Engineer: This site on an HNH endonuclease from the Terrabacteria group puts a greasy, aromatic loop beside charged arginines. How does a 73-residue minibinder cover the one and accommodate the other?

The target sequence is MLRRDTSARFEKDGFWVFSRYRFFAGGLQSDRGWSMAAARSVLRRQQETPVPLMTDGSRRRCWWMFRDEFYWEDESLSEIEIKALLLERLAQRERRIKRAVALMEQTEALGAAPVRPPIPEDVRLFVWRRDGGRCVRCGGNQLLEFDHVIPVSQGGATTARNLQLLCQACNREKGASLA

The starting binder is SMSLAQKAENLRDFLHDLRRSPEYDEIIDELIAGAERMGQAEIVRLLRRAKRTGPGDDEAFRRLFDAFMRFAQ

A model of the two together, with the target as the first chain:
């Protein structure tokens, strides 16, 4: 089993030049600390390859850091195996996001009567990923809309820079504030 | 809270890593800025010496260690 651990943290402990990094997972804390240089190496390396941080021998779990996320596994997986599994999951997530955006466009087309220029698919995908599939205002993930920060009626461009995800409620509230 | 002995160990490791760092000048500049914000004139002077003379100045680093430990108390 290889699972994401949202409770895990790799954090600086102490003050200024007296600091070290430590790893935490739920109620567990690593016996090991990392010097600032060792931690910097971990933080750099984990962008490219999974880095092991802690092993809990009693549960045979090993924790890894990869692309700013934490994972545990209990199958004694190698670094290469973990990297392959995580990259496959990221690719599947990308395909799901692309499908979700396409379905949202299809739903808008089925209910649409107003004439307005569509937002290009590559722009929609970029904005969706940038905003994490959540409303930038409240963090909600339901009834999401692509919102022009500067309205088209006021000369706002349909560019990623001028677009954001807002839920219907937050978008309605913004419109009332601007009106 | 972190003991004085633990602070000394962490500081020793920090200075050891700093002296071997390819980013020596950049890290020293960050430390100078921090020491200035905290009003630590002695530490600022020692850091400026260490930047000028380089990571091989054992005396500068001995004085830095002592000054940092006085700050830690």
């Amino acid at each position: 089993m290889l699972r994401r651990d949202t409770s895990a943290r790799f954090e600086k402990d102490g003050f200024w030049v007296f600091s070290r990094y430590r790893f935490f997972a739920g109620g567990l804390q690593s016996d090991r600390g990392w010097s600032m240089a060792a931690a910097r190496s971990v933080l750099r390396r984990q962008q490219e390859t999974p880095v092991p941080l802690m092993t809990d021998g009693s549960r045979r779990r090993c924790w890894w850091m990869f692309r700013d996320e934490f994972y545990w596994e209990d199958e004694s997986l190698s670094e290469i195996e973990i990297k392959a599994l995580l990259l496959e999951r990221l690719a599947q997530r990308e395909r799901r996001i692309k499908r979700a955006v396409a379905l949202m466009e299809q739903t808008e087309a089925l209910g649409a009567a107003p004439v307005r220029p569509p937002i290009p698919e590559d722009v929609r995908l970029f904005v969706w990923r940038r905003d994490g599939g959540r409303c930038v205002r409240c963090g909600g993930n339901q009834l999401l809309e692509f919102d022009h920060v500067i309205p088209v009626s006021q000369g706002g461009a349909t560019t990623a820079r001028n677009l954001q995800l807002l839920c219907q409620a937050c978008n309605r509230e913004k419109g009332a504030s601007l009106a | 809270s972190m003991s004085l002995a633990q602070k000394a160990e962490n500081l020793r490791d920090f200075l050891h890593d700093l002296r071997r760092s390819p980013e020596y000048d950049e890290i020293i500049d960050e430390l100078i800025a921090g020491a200035e914000r905290m009003g630590q004139a002695e530490i600022v002077r020692l850091l400026r010496r260490a930047k000028r003379t380089g990571p091989g100045d054992d005396e500068a680093f001995r004085r830095l260690f002592d000054a940092f430990m006085r700050f830690a108390q």

Analyst: Every structure and outcome here is computed, with no experiment behind it. At the start, the binder's first, second and fourth helices gather around the target's Phe15, Trp16, Val17 and Phe18, while polar side chains reach its Arg20, Ser35 and Arg40. Each mutant is built on the running best and compared with it.

Engineer: What happens with proline in place of the binder's Ala41, together with alanine in place of Gln73?

Analyst: This mutant is expected to be a stronger binder and becomes the running best. Position 41 is in the third helix and 73 is at the chain's end. Neither keeps steady contact with the target before or after, so contacts don't explain the gain, and neither mutation can be credited alone.

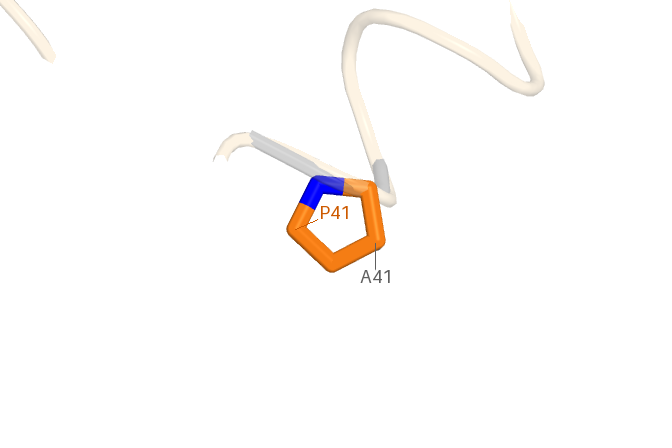
Proline in place of Ala41, overlaid with the old side chain gray and the new orange; target residues, blue in close-ups, are too distant to appear. Throughout, dashed lines are the polar contacts of just the one model drawn; a bond that most other predictions lack is treated as absent in the text.

Engineer: And valine in place of Gly34, in the binder's second helix?

Analyst: The modelled interaction gets weaker, so glycine stays. Glycine only grazes the target's Trp16, whereas valine rests against it. The added contact doesn't explain the loss, though a branched side chain may be awkward to fit in these surroundings.

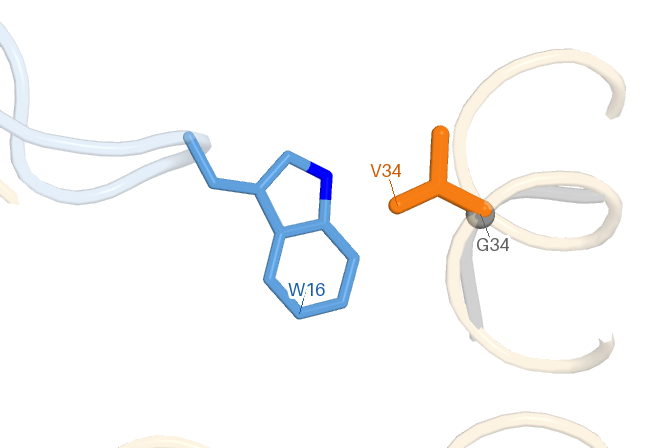
Valine in place of Gly34, overlaid, with the target's Trp16.

Engineer: What about methionine in place of Phe71, in the fourth helix?

Analyst: The modelled interaction gets stronger, and methionine is carried forward. Phenylalanine lies against the target's Phe15, Trp16 and Phe18. Methionine keeps Trp16 and Phe18, while the binder's Ala35 loses touch with Trp16. Since contact shrinks, a flexible chain may simply fit among these rings better than another rigid ring.

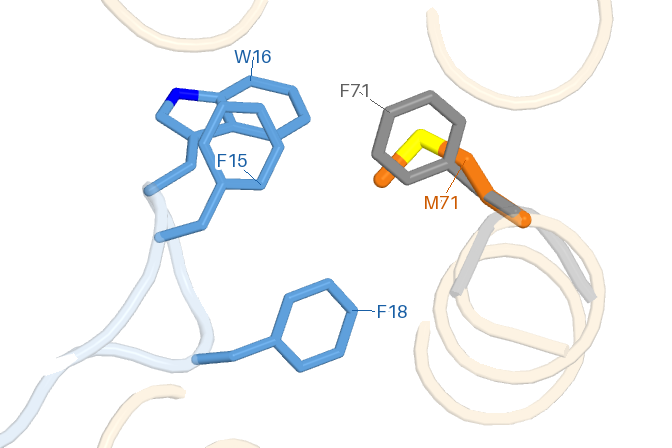
Methionine in place of Phe71, with the target's Phe15, Trp16 and Phe18.

Engineer: How does aspartate in place of Glu23, in the loop after the first helix, fare?

Analyst: It is expected to be a much weaker binder. Glutamate forms salt bridges with the target's Arg40 and Arg44 and lies along Arg44. Aspartate retains only the bridge to Arg44, and the binder's Asp17 replaces its Phe14 against the target's Ala37. The charge is unchanged, so the shorter reach probably matters.

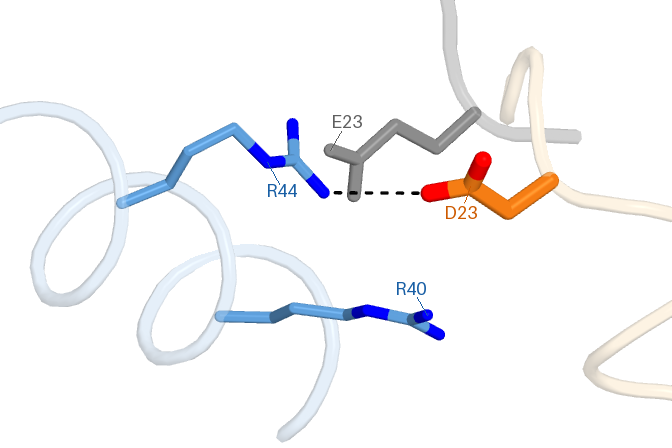
Aspartate in place of Glu23, with the target's Arg40 and Arg44.

Engineer: Suppose the first helix has tryptophan in place of Leu11.

Analyst: The modelled interaction gets far weaker. Leucine nestles against the target's Val17 and Phe18, but with tryptophan the binder has no reliable placement. The double ring is plausibly too bulky for that space.

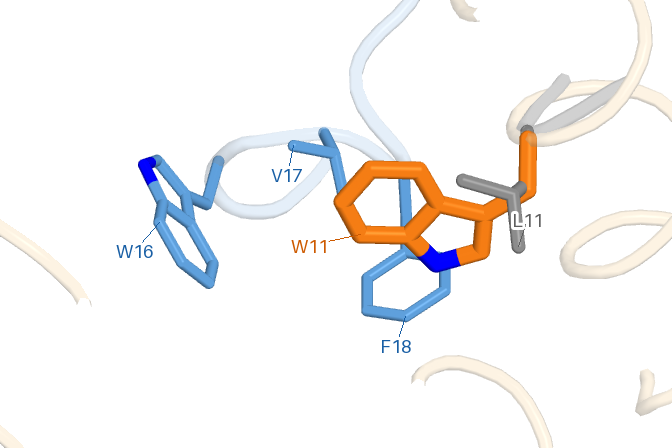
Tryptophan in place of Leu11, laid onto the earlier pose, with the target's Trp16, Val17 and Phe18.

Engineer: Along the same helix, what does serine in place of Asp13 do?

Analyst: A much weaker binder is expected. The binder's aspartate pairs with the target's Arg20, while serine merely brushes the target's Ser35. A short, neutral hydroxyl cannot supply that salt bridge, which likely accounts for the loss.

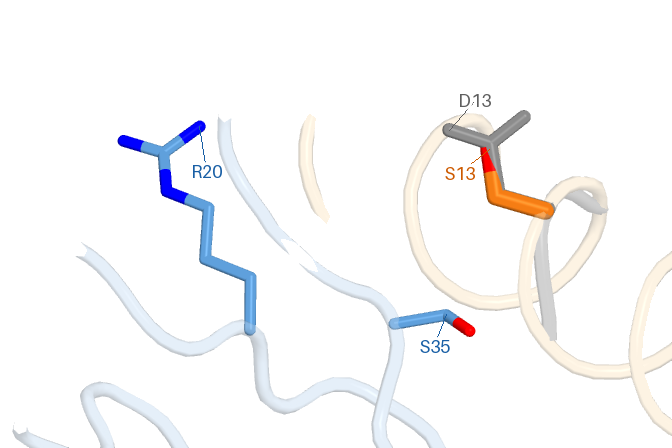
Serine in place of Asp13, with the target's Arg20 and Ser35.

Engineer: Take glutamine in place of Glu23 along with histidine in place of Phe68.

Analyst: Together they make the modelled interaction far weaker, leaving the pose uncertain. Glu23 pairs with the target's Arg40 and Arg44, and Phe68, in the fourth helix, covers its Trp16, Val17 and Phe18. The mutant removes a charge and makes a greasy contact more polar, so either change could be responsible.

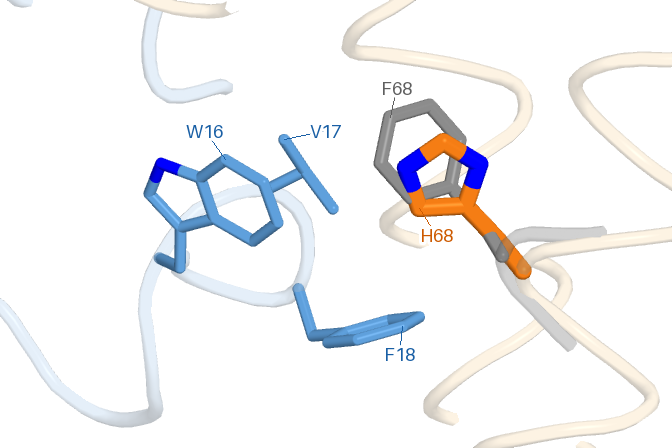
Histidine in place of Phe68, laid onto the earlier pose, with the target's Trp16, Val17 and Phe18.

Engineer: What follows from phenylalanine in place of Asn10, in the first helix?

Analyst: The modelled interaction becomes much weaker. Asparagine hydrogen-bonds to the target's Arg20 and the backbone of its Phe18, besides resting against both residues. Phenylalanine keeps the packing but cannot make those bonds, suggesting that the amide is what counts here.

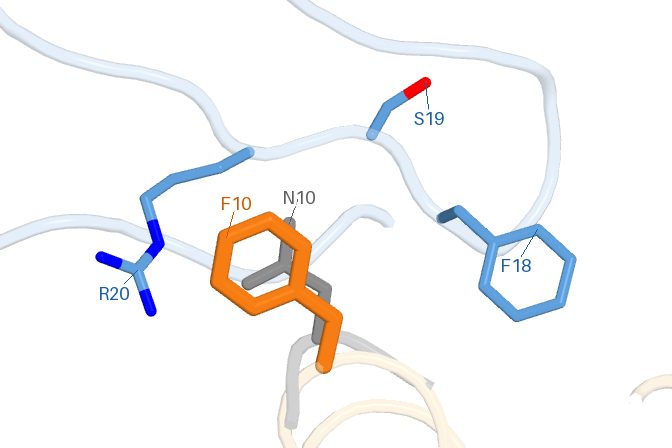
Phenylalanine in place of Asn10, with the target's Phe18, Ser19 and Arg20.

Engineer: And aspartate in place of Glu30, in the second helix?

Analyst: This one is expected to be a far weaker binder. Glutamate bridges to the target's Arg40, whereas aspartate holds no lasting contact. The binder's Glu23 also lets go of Arg44, and its Phe14 leaves the target's Met36 and Ala37. Shortening one acid seems to loosen this whole side of the interface.

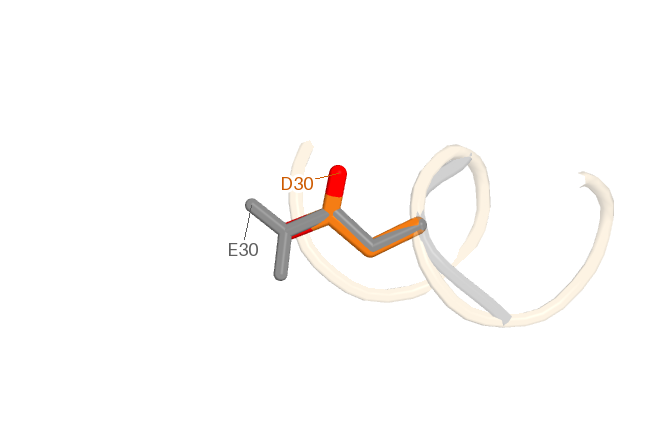
Aspartate in place of Glu30, overlaid, with no target residue near enough to draw.

Engineer: What does valine in place of Gly34 do in the present running best?

Analyst: Now the modelled interaction gets stronger, and valine is kept. As before, a glancing touch on the target's Trp16 becomes proper packing, and this time the binder's Glu26 gains a salt bridge with the target's Arg44. The two valine mutants differ only at position 71, which also meets Trp16. Methionine there may leave room that phenylalanine denies, so a mutation's value can depend on its neighbours.

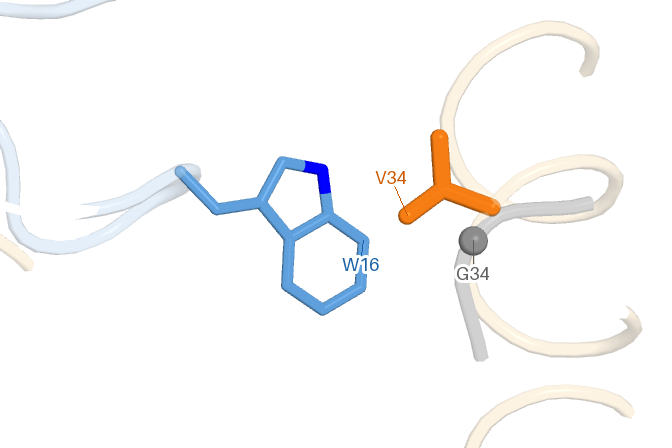
Valine in place of Gly34, with the target's Trp16.

Engineer: Back in the binder's loop, how about alanine in place of Glu23?

Analyst: Expect a much weaker binder. The salt bridges to the target's Arg40 and Arg44 vanish, and alanine finds no steady partner. The binder's Phe14 also comes off the target's Met36 and Ala37, and its Met2 off the target's Asp13, so the glutamate may steady more than its immediate surroundings.

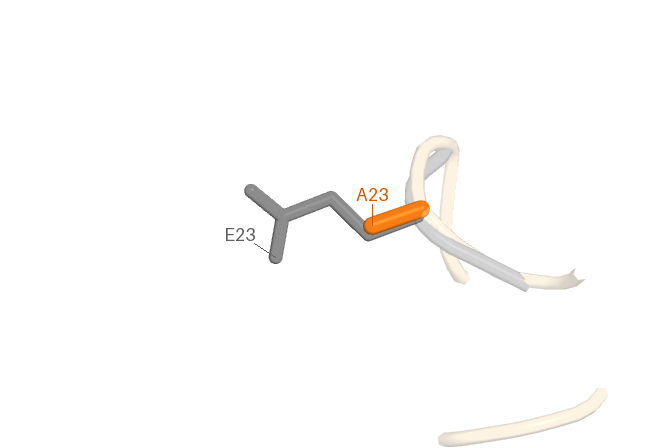
Alanine in place of Glu23, overlaid, with no target residue near enough to draw.

Engineer: And glutamine in place of Glu23, on its own?

Analyst: Again the modelled interaction is far weaker. Glutamine has glutamate's length but holds neither of the target's arginines, and the binder's Met2 and Phe14 lose the same contacts as with alanine. Read with the aspartate mutant, this suggests the position needs both charge and reach.

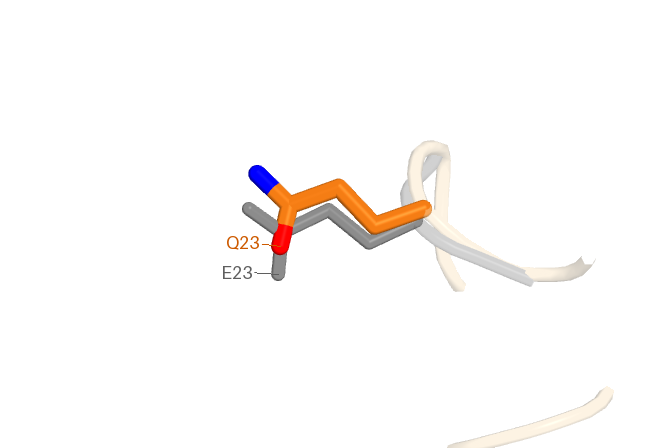
Glutamine in place of Glu23, overlaid, with no target residue near enough to draw.

Engineer: What comes of tryptophan in place of Phe14, in the first helix?

Analyst: The mutant is expected to be a much weaker binder. Phenylalanine sits against the target's Val17, Met36 and Ala37, and tryptophan keeps these while adding Ser35. Lost contact isn't the explanation; perhaps the larger ring fits with strain.

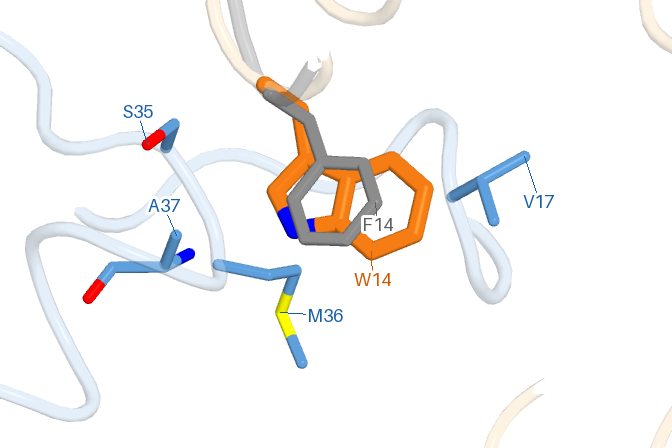
Tryptophan in place of Phe14, with the target's Val17, Ser35, Met36 and Ala37.

Engineer: Consider asparagine in place of Met38, in the second helix.

Analyst: The modelled interaction gets much weaker. Methionine lies across the target's Phe15 and Trp16, and with asparagine no dependable pose emerges. A short, polar amide is probably a poor cover for those aromatic rings.

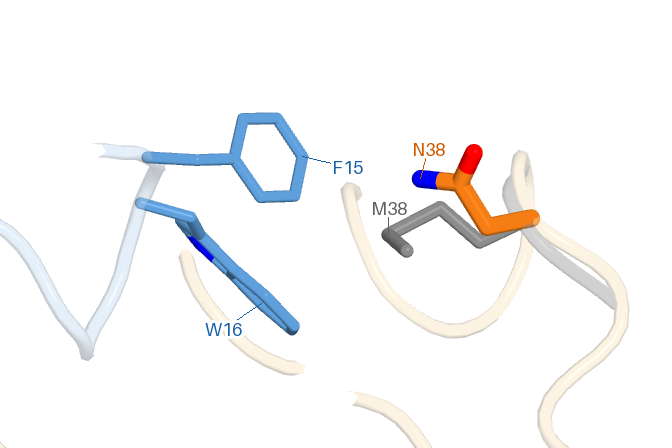
Asparagine in place of Met38, laid onto the earlier pose, with the target's Phe15 and Trp16.

Engineer: What about arginine in place of Leu11 plus tyrosine in place of Leu18, both in the first helix?

Analyst: The pair is expected to give a far weaker binder, with no trustworthy placement. The binder's Leu11 meets the target's Val17 and Phe18, while its Leu18 only skims the target's Ala37. Burying a charge at position 11 could be costly, but tyrosine's share cannot be separated out.

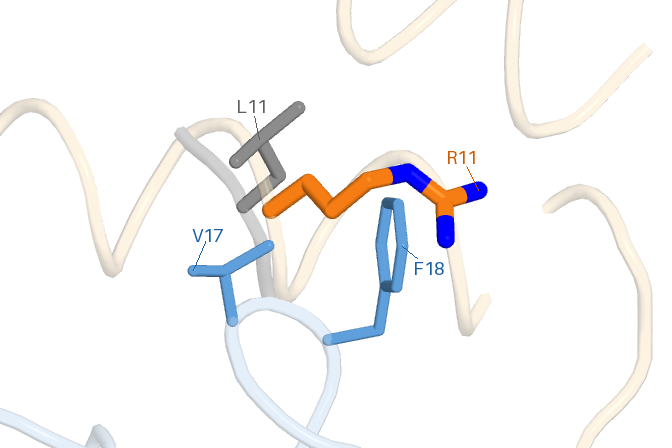
Arginine in place of Leu11, laid onto the earlier pose, with the target's Val17 and Phe18.

Engineer: In the fourth helix, how does tryptophan in place of Met71 fare?

Analyst: It makes the modelled interaction much weaker. Methionine fits against the target's Trp16 and Phe18, while tryptophan leaves the pose unresolved. Methionine also beats phenylalanine here, so limited room for rigid rings would fit all three residues.

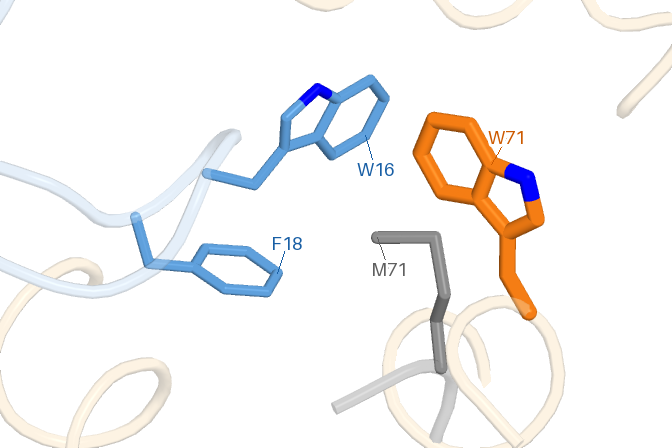
Tryptophan in place of Met71, laid onto the earlier pose, with the target's Trp16 and Phe18.

Engineer: And aspartate in place of Glu23, now that the binder carries Val34?

Analyst: A far weaker binder is still expected. The pose shifts, and position 23 trades the target's Arg40 and Arg44 for a salt bridge with Arg89 and contact with Arg93. The binder's Glu26 loses Arg44, and its Met2 leaves the target's Asp13. A new salt bridge elsewhere apparently doesn't replace the original arrangement.

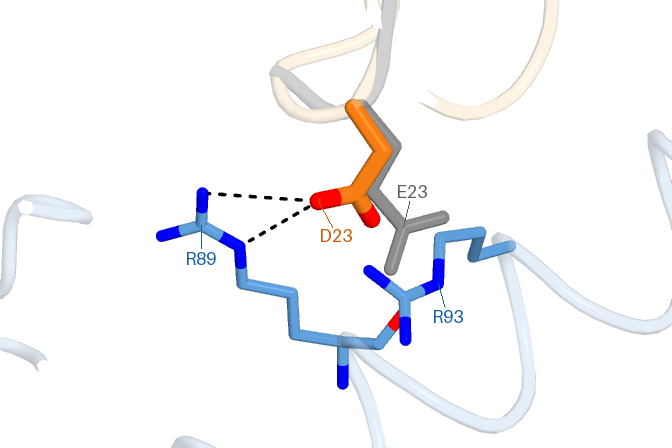
Aspartate in place of Glu23, overlaid, with the target's Arg89 and Arg93.

Engineer: Which design comes out best overall?

Analyst: The one carrying Val34, Pro41, Met71 and Ala73. It is expected to be a far stronger binder than the start, and its interface is predicted with confidence.

Its sequence is SMSLAQKAENLRDFLHDLRRSPEYDEIIDELIAVAERMGQPEIVRLLRRAKRTGPGDDEAFRRLFDAFMRMAA

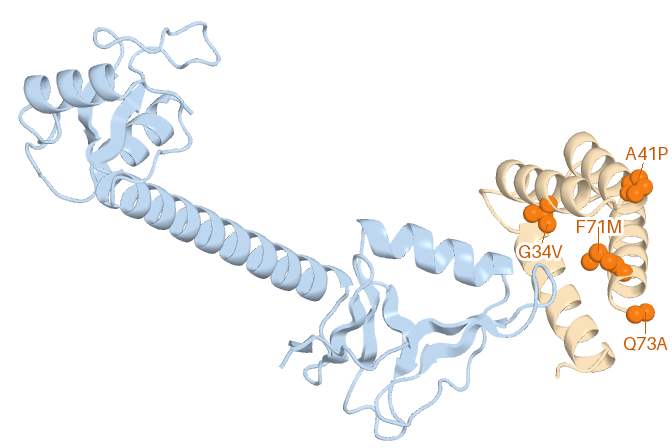
The final complex, target pale blue and binder pale orange, with side chains that differ from the start as orange spheres.

Engineer: So what does this target want from a binder?

Analyst: The predictions favor a fitted hydrophobic cover for the target's Phe15 through Phe18, built from the binder's Leu11, Phe14, Leu31, Met38, Phe68, Met71 and Ala72. Valine at 34 helps with methionine at 71, but not with phenylalanine there. For the target's Arg20, they favor the binder's hydrogen-bonding Asn10 and acidic Asp13. For the target's Arg40 and Arg44, they favor long, charged glutamates at binder positions 23 and 30, joined by Glu26, which is never varied. They disfavor tryptophan at 11, 14 or 71, a short polar residue at 38, a ring replacing the amide at 10, loss of charge at 13 or 23, and shortening the acids at 23 or 30.